Engineer: The target is Cmr5, a CRISPR type III-B/RAMP module-associated protein from Aquificaceae.

Target sequence: MRMKEQIRAGKAYSFVEEVKNTKDSIEGKYKSLAKRLPQMITQNGLLSTLSFLKSKGKGEHELLLKHICEYLAEELSLEKKDCKYLIKELLNMNLERYMFISQEAIYFAIWLKRIAEGELEDDTP

Starting minibinder: QKLFEDFKDPDSAAKVAVEYFKNGDEDKAIEVAVSYLNNKGLGSVLDIEAVIKKLFKELLKANDDDNDIEDEDFYFIFSFAQAVQ

The two are predicted to dock like this:
Amino acid sequence: MRMKEQIRAGKAYSFVEEVKNTKDSIEGKYKSLAKRLPQMITQNGLLSTLSFLKSKGKGEHELLLKHICEYLAEELSLEKKDCKYLIKELLNMNLERYMFISQEAIYFAIWLKRIAEGELEDDTP
Amino acid sequence: QKLFEDFKDPDSAAKVAVEYFKNGDEDKAIEVAVSYLNNKGLGSVLDIEAVIKKLFKELLKANDDDNDIEDEDFYFIFSFAQAVQ
């Protein structure tokens, strides 16, 4: 039996490995964004955070959005993993389900922050 | 006149806000949605997200045949979220 925390950590590690294989110019920016992600979801809410990431459209924002949407789509067993499909599913949830998935997003974001802090390099001065 | 209405629920406020937004008046769209929260004394994360949910639903209704979320819709939702913080 695997604990949910091990699953969250494993997915976060996989996403961070993807970032390491991306161009160097976005690694440090992704790290900075991932460090803020748990607080963004807690303080502003999941839908607001997803909208922010999508509205920025930059490489690190787009990549982080892809990762959180993929994680949440897998948690929901969705057929598609893109952000727009996920948002449509979120819009149809009742409050209890939405609060549950928002908390799942926060737990994942905490692991993503931890892994990014340990594995990714800061922007060069 | 719609800015002075005391909307009874977030569906009504969201519908008017999206009408303004789709007519090119993003500032009034945001003001309507923010005024709803203020007039009801609502400010929690859940209250704000309930309005965001209704805004998205009205945007999907207002968008054309494929009922898709457009990129500028995300910017509008982000702008509203910033205005209420």

All structures and outcomes here are model predictions, untested by experiment.

The first candidate changes the binder's V to A at position 45 and A to V at position 81. V45, in helix 3, rests against target Q43, while A81, in helix 4, grazes target S48. Is the interaction likely to be reinforced?

Analyst: No, likely undermined, and badly. A45 only brushes target Q43, while V81 presses on target S48 and binder E49 gains a hydrogen bond to that serine. Lost packing at 45 or crowding at 81 could be responsible. The starting design remains the template, meaning the best design so far.

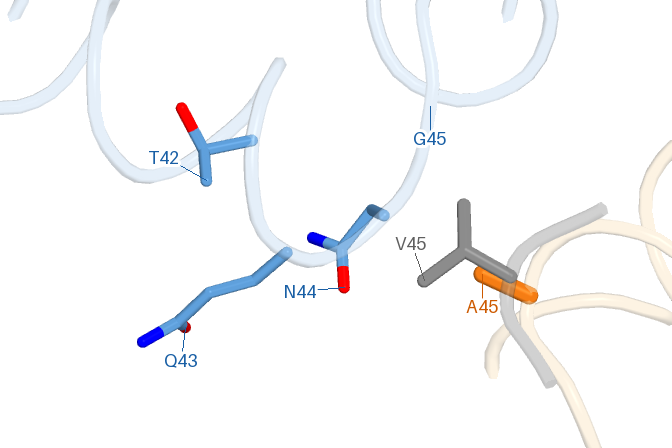
V to A at binder position 45 near target T42, Q43, N44 and G45, with the old side chain gray, the new one orange and target residues blue. Only one of the repeated predictions is pictured each time, with dashes for its possible hydrogen bonds; the text follows the consensus of the predictions, so the two can differ.

Engineer: Binder E49, in helix 3, lies against target G45 and Y98 and hydrogen-bonds to Y98 and the backbone of target L46 and L47. Binder F74, in helix 4, contacts target S51, K54, K84 and I87. What's the likely effect of E to Y at position 49 with F to W at position 74?

Analyst: Likely a large loss in binding. No reliable pose emerges, so there are no new contacts to read. Tyrosine probably cannot replace a carboxylate that accepts hydrogen bonds from backbone amides, though the bulkier tryptophan may also interfere.

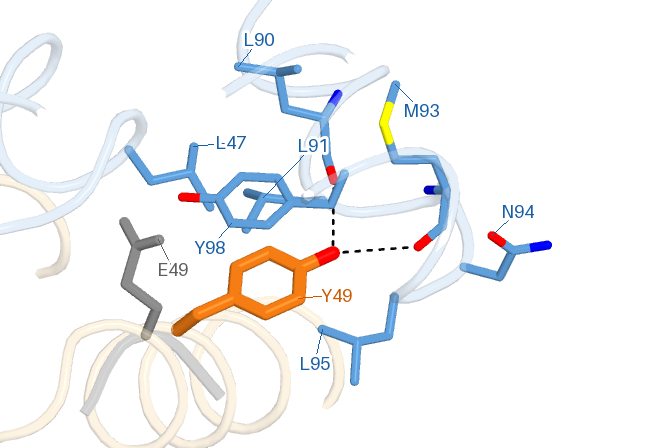
E to Y at binder position 49, with target L47, L91, M93 and Y98.

Engineer: Take E to D at position 49, shortening that same glutamate, with F to Y at position 56, where helix 3 meets target I87 and L91. Does this impair predicted binding?

Analyst: Yes, predicted binding is severely impaired. D49 bonds to target Y98 and the backbone of target L46 and S48, but no longer to that of L47. Y56 keeps target L91, leaves I87 and hydrogen-bonds to N92, while binder F74 loses target S51. A shorter acid and a hydroxyl on a hydrophobic patch might each shift the binder.

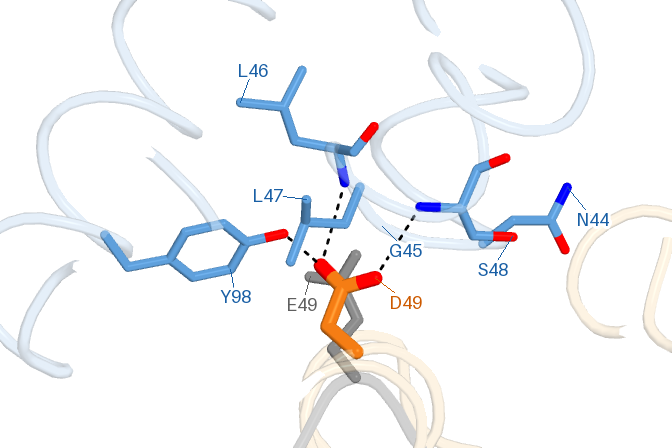
E to D at binder position 49, with target G45, L46, L47, S48 and Y98.

Engineer: Next come D to E at position 11 and N to G at position 67. Binder D11, in helix 1, has no lasting target contact, and the backbone of loop residue N67 hydrogen-bonds to target K88. Is this candidate predicted to bind weaker than the template, or stronger?

Analyst: It is predicted to be stronger, and both substitutions enter the template. Neither new residue holds a steady contact, so the contacts don't explain the gain. Glycine may let the loop bend more comfortably, but its effect is not separated from that of E11.

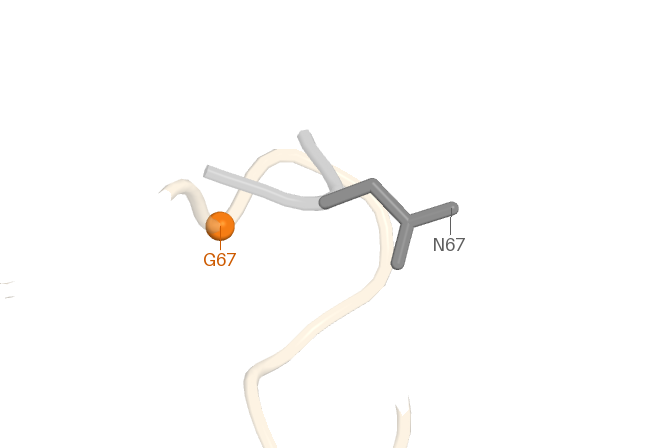
N to G at binder position 67, with no target residue near enough to draw.

Engineer: Binder L46, in helix 3, leans on target M99, and binder E49 now bonds to target Y98 and the backbone of target L46, L47 and S48. Is L to I at position 46 with E to K at position 49 expected to make the binder less effective?

Analyst: Yes, far less effective in the prediction, which cannot settle on a bound arrangement. The charge reversal is the likelier cause, since lysine's ammonium group cannot accept hydrogen bonds from backbone amides. The isoleucine may contribute too.

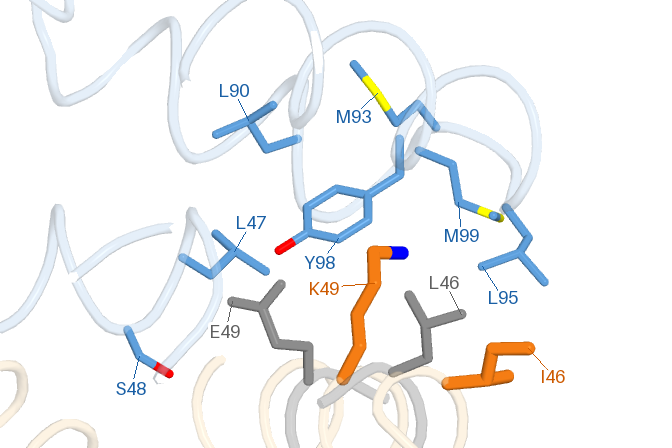
E to K at binder position 49 and L to I at position 46, with target L47, S48, Y98 and M99.

Engineer: Binder K57, in helix 3, lies on target L91. Binder I69, in the loop, touches target I87, and its backbone bonds to target K84. Tag K to V at position 57 with I to D at position 69: better, worse or tie?

Analyst: Worse, by a wide predicted margin, and the binder's placement is uncertain. Putting a charge beside hydrophobic target I87 could be costly, and valine may be too short to reach target L91.

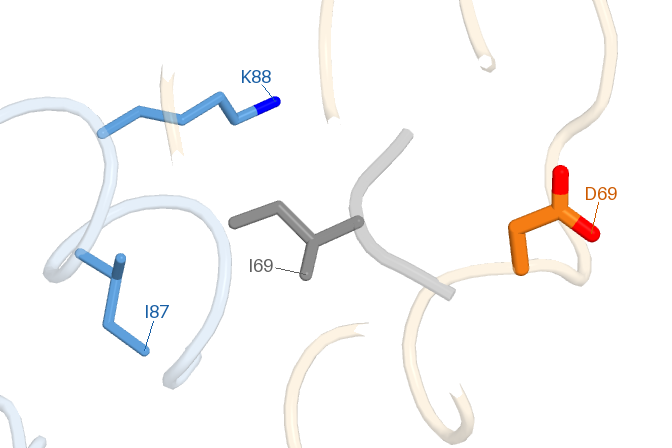
I to D at binder position 69, laid onto the template's pose beside target I87 and K88.

Engineer: Binder K53, in helix 3, contacts target L91 and hydrogen-bonds to the backbone of target M93. Is the interaction likely to be reinforced by K to M at position 53?

Analyst: Yes, likely reinforced, so M53 joins the template. It gives up the hydrogen bond and settles against target L47 and L91, while binder L46 picks up target L95. A flexible, uncharged side chain probably suits these leucines better, avoiding the cost of partly burying a charge.

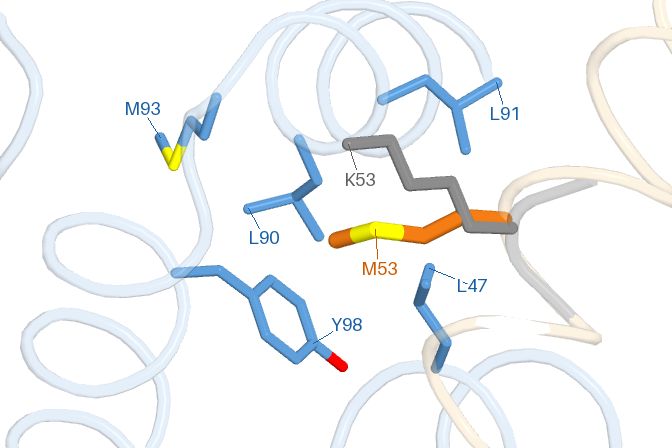
K to M at binder position 53, with target L47, L90, L91, M93 and Y98.

Engineer: Binder L60, in helix 3, rests on target K88, and binder F78, in helix 4, on target F52. What's the likely effect of L to I at position 60 with F to A at position 78?

Analyst: Likely a gain in binding, and both are carried forward. I60 only skims target K88 and L91, and A78 only skims target S51, F52 and S55, but binder Q85 now nestles against target N44. Removing bulk may let the helices seat better, though neither substitution can be credited alone.

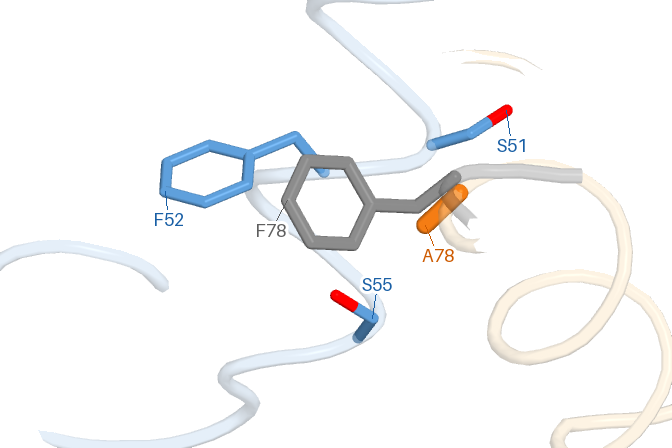
F to A at binder position 78, with target S51, F52 and S55.

Engineer: Binder E49 keeps its network, which now includes packing with target L47 and a bond to the side chain of target S48. Binder I60 has just those light contacts. Does E to D at position 49 with I to R at position 60 impair modelled binding?

Analyst: Yes, binding is predicted to suffer. D49 retains its bonds to target Y98 and the target L46 backbone but loses target L47 and S48. R60 lies along target K88, and binder V45 firms up against target Q43. Aspartate again seems too short for the full network, although arginine beside a lysine may add repulsion.

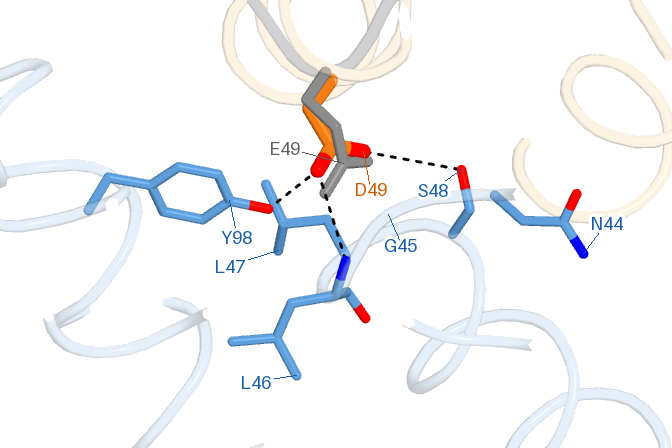
E to D at binder position 49, with target N44 through S48 and Y98.

Engineer: Consider E to D at position 70 and F to L at position 74. Binder E70, in the loop, grazes target K84, while F74 sits among target S51, K54, K84 and I87. Is predicted binding weaker than the template's, or stronger?

Analyst: Much weaker, most likely. D70 still grazes target K84, but L74 keeps only target K54, and binder I69 loses target I87. That points toward position 74, where leucine probably cannot fill the space of the ring, though the paired change prevents certainty.

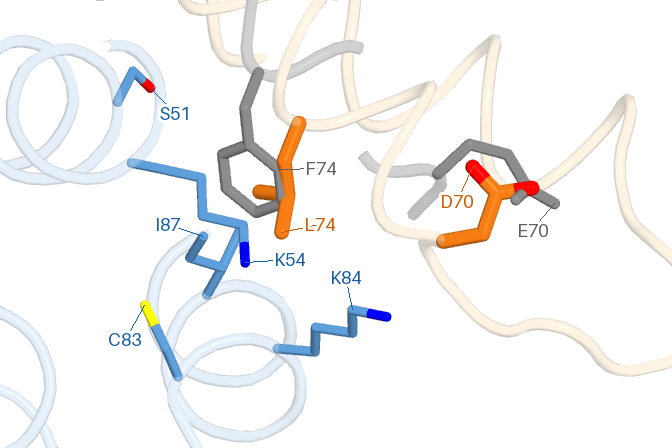
F to L at binder position 74 and E to D at position 70, with target S51, K54, K84 and I87.

Engineer: Binder I69 touches target K84 and I87, with its backbone bonded to K84. Binder V84, in helix 4, has no stable contact. Is I to L at position 69 with V to A at position 84 expected to make the binder less effective?

Analyst: No, it is predicted to be about equally effective, so the template stands. L69 keeps the backbone bond without the packing, and A84 stays unengaged. Binder D71 loses its salt bridge to target K84, and binder Q85 its packing against target N44. Those contacts appear dispensable here.

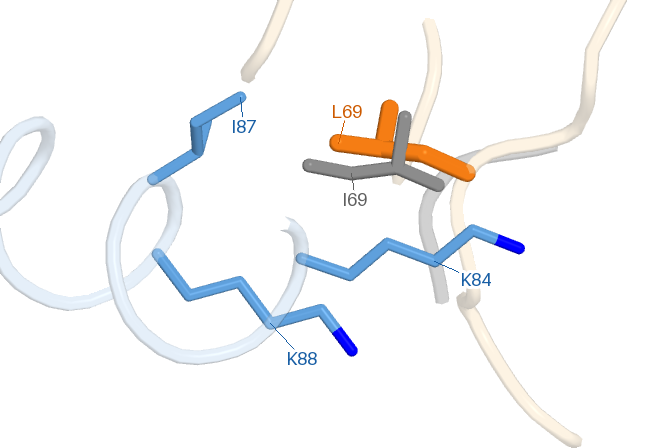
I to L at binder position 69, with target K84, I87 and K88.

Engineer: How would you tag I to L at position 69 alone, starting from those same contacts: better, worse or tie?

Analyst: A predicted tie. The backbone bond to target K84 survives, the side-chain packing and binder D71's salt bridge go again, and binder F74 loses target S51. Leucine may be tolerated because it preserves the backbone bond and, unlike the earlier aspartate, stays nonpolar.

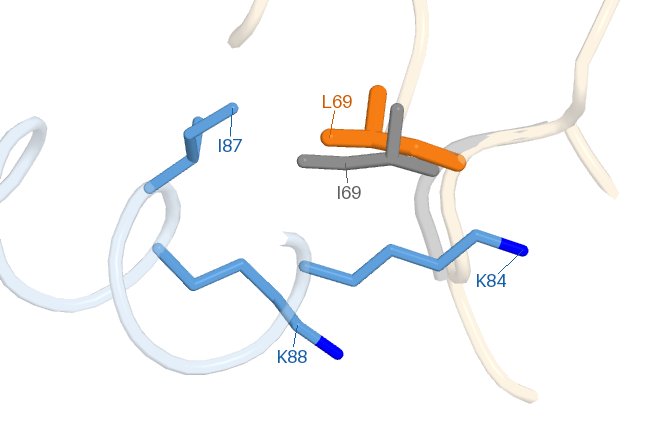
I to L at binder position 69 alone, beside target K84, I87 and K88.

Engineer: Binder E58, in helix 3, makes no steady contact, and binder A81 brushes target S48. Is the interaction likely to be reinforced by E to Q at position 58 with A to S at position 81?

Analyst: No, likely left as is, and neither is kept. Q58 remains unengaged, S81 hydrogen-bonds to target S48, and binder Y75 gains a bond to the backbone of target S55. The new bonds may merely replace ones made with water.

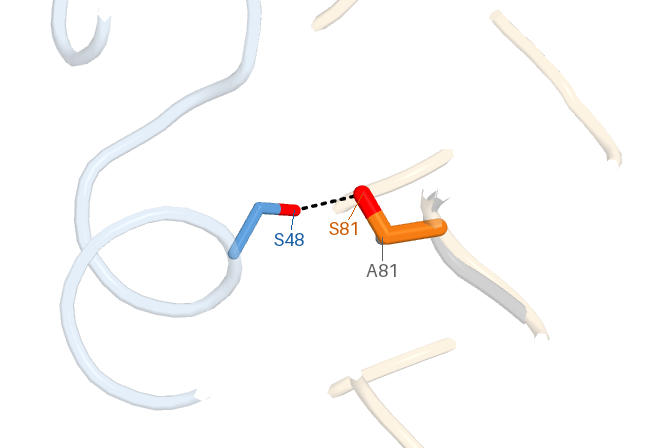
A to S at binder position 81, with target S48.

Engineer: What's the likely effect of E to D at position 72, a helix 4 site with no persistent target contact?

Analyst: Likely no real change. D72 makes no lasting contact either and keeps the negative charge, so the target presumably meets much the same surface.

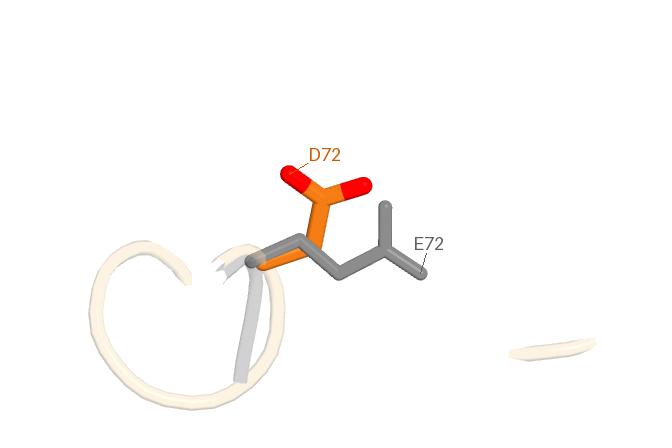
E to D at binder position 72, with no target residue within drawing range.

Engineer: Binder I52, in helix 3, fits against target L47 and S48, and binder D68, in the loop, forms a salt bridge with target K88. Does I to H at position 52 with D to Y at position 68 impair predicted binding?

Analyst: Yes, modelled binding drops sharply, with no dependable pose to inspect. Histidine brings a polar ring to target L47, and tyrosine removes the charge paired with target K88. Either could account for the drop.

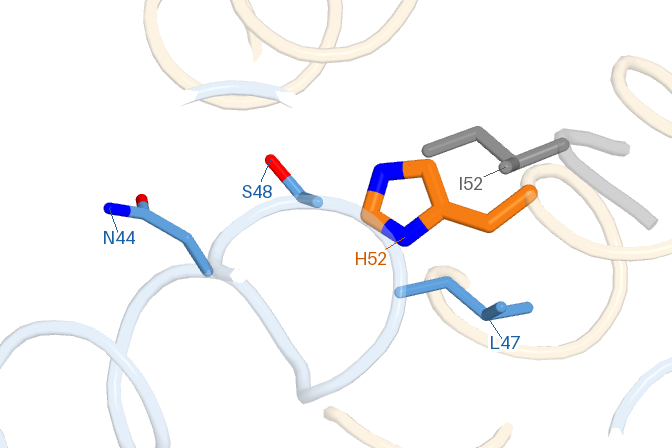
I to H at binder position 52, with target N44, L47 and S48.

Engineer: The binder's own K54, in helix 3, has no regular contact with the target. With K to E at position 54, is the candidate predicted to bind weaker than the template, or stronger?

Analyst: Probably neither; the two are predicted to be roughly equal. E54 finds no steady partner, and binder K57 loses a hydrogen bond to the backbone of target L91. The charge reversal is plausibly tolerated because it lies outside the contact surface.

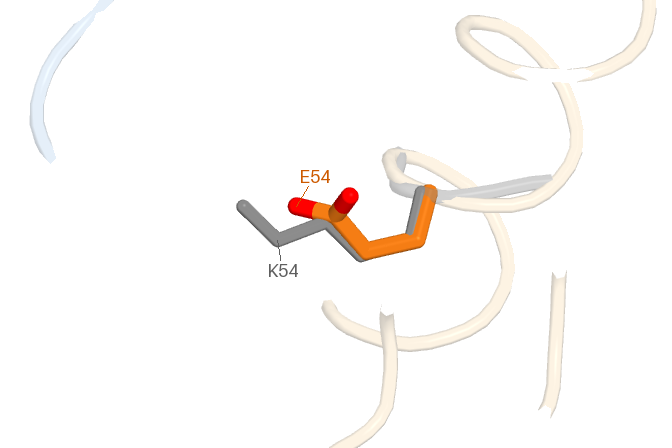
K to E at binder position 54, with no target residue close enough to show.

Engineer: Binder V45 lightly touches target T42, Q43, N44 and G45 in this template. Is V to I at position 45 predicted to make the binder less effective?

Analyst: No, it is expected to be equally effective, and valine stays. I45 makes firmer contact with target Q43, but an extra carbon against a polar residue probably adds little.

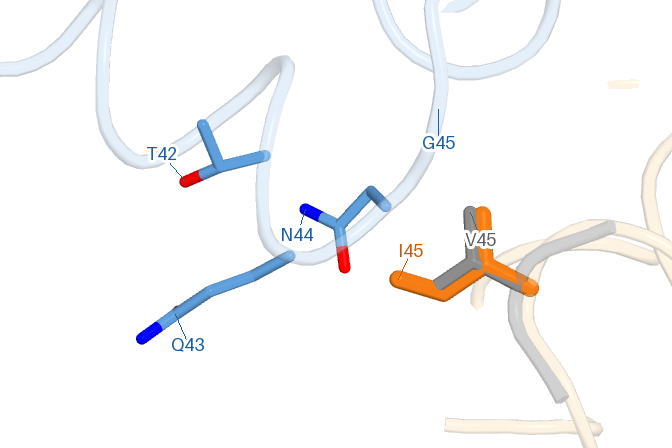
V to I at binder position 45, with target T42, Q43, N44 and G45.

Engineer: Binder I52 rests on target L47 and S48, and binder A81 just reaches that serine. Is I to L at position 52 with A to Y at position 81 better, worse or a tie?

Analyst: It is predicted to be far worse. L52 keeps the same partners. Y81 presses on target N44 and S48 and hydrogen-bonds to N44, while binder Q85 loses its hold on N44 and binder E49 its packing with target L47. The large ring seems to displace its neighbours, though leucine's different shape may matter too.

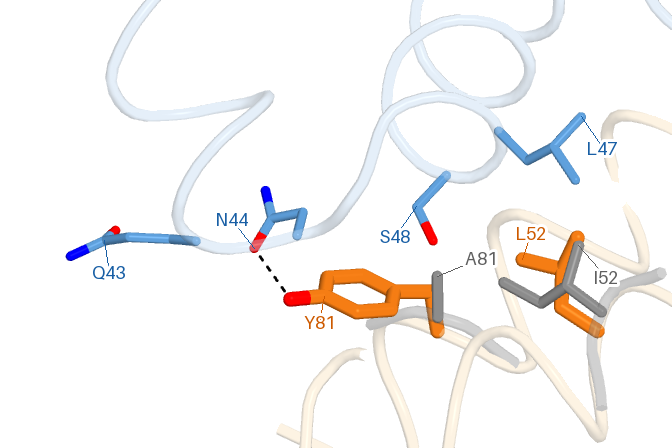
I to L at binder position 52 and A to Y at position 81, with target Q43, N44, L47 and S48.

Engineer: Binder E26, in helix 2, has no sustained target contact. Is the interaction likely to be reinforced by E to A at position 26?

Analyst: No, likely unchanged. A26 also stays out of the interface, which is presumably why removing the charge matters little.

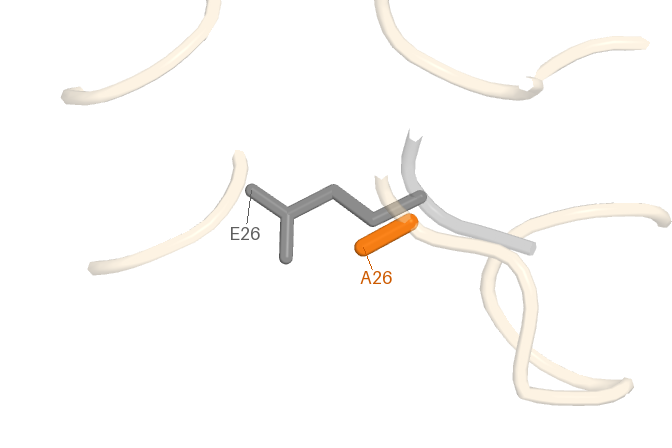
E to A at binder position 26, with no target residue near enough to appear.

Engineer: Which design comes out best overall?

Analyst: The current template, which is predicted to bind far better than the start and has a confidently modelled interface. It carries D to E at position 11, K to M at position 53, L to I at position 60, N to G at position 67 and F to A at position 78.

Its sequence: QKLFEDFKDPESAAKVAVEYFKNGDEDKAIEVAVSYLNNKGLGSVLDIEAVIMKLFKELIKANDDDGDIEDEDFYFIASFAQAVQ

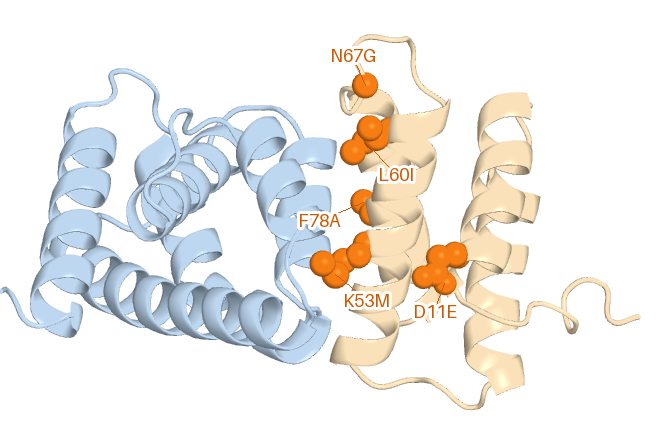
The whole final complex, with the target pale blue, the binder pale orange and side chains that differ from the start as orange spheres.

Engineer: So what does this target want from a binder?

Analyst: The predictions favor glutamate at binder position 49, long enough to bond with target Y98 and the backbone of target L46, L47 and S48. Every candidate replacing it fares worse, though each carries another substitution. They also favor hydrophobic side chains along helix 3, with binder L46, I52, M53 and F56 covering target M99, L47, Y98, L91 and I87. Methionine at 53 is the only gain traced to a single substitution.

On helix 4, they favor phenylalanine at 74, among target S51, K54, K84 and I87, and a small residue at 81. Alanine at 78 and glycine at 67 each do well as part of a pair. Around the edge, binder D68 and D71 pair with target K88 and K84, though the latter bridge seems expendable, and binder Q85 bonds to target N44.

The predictions argue against shortening or reversing the acid at 49, polar groups at 52, 56 or 69, resizing the side chain at 74, and bulk at 81, all inferred from paired substitutions. An added contact or hydrogen bond does not by itself improve predicted binding.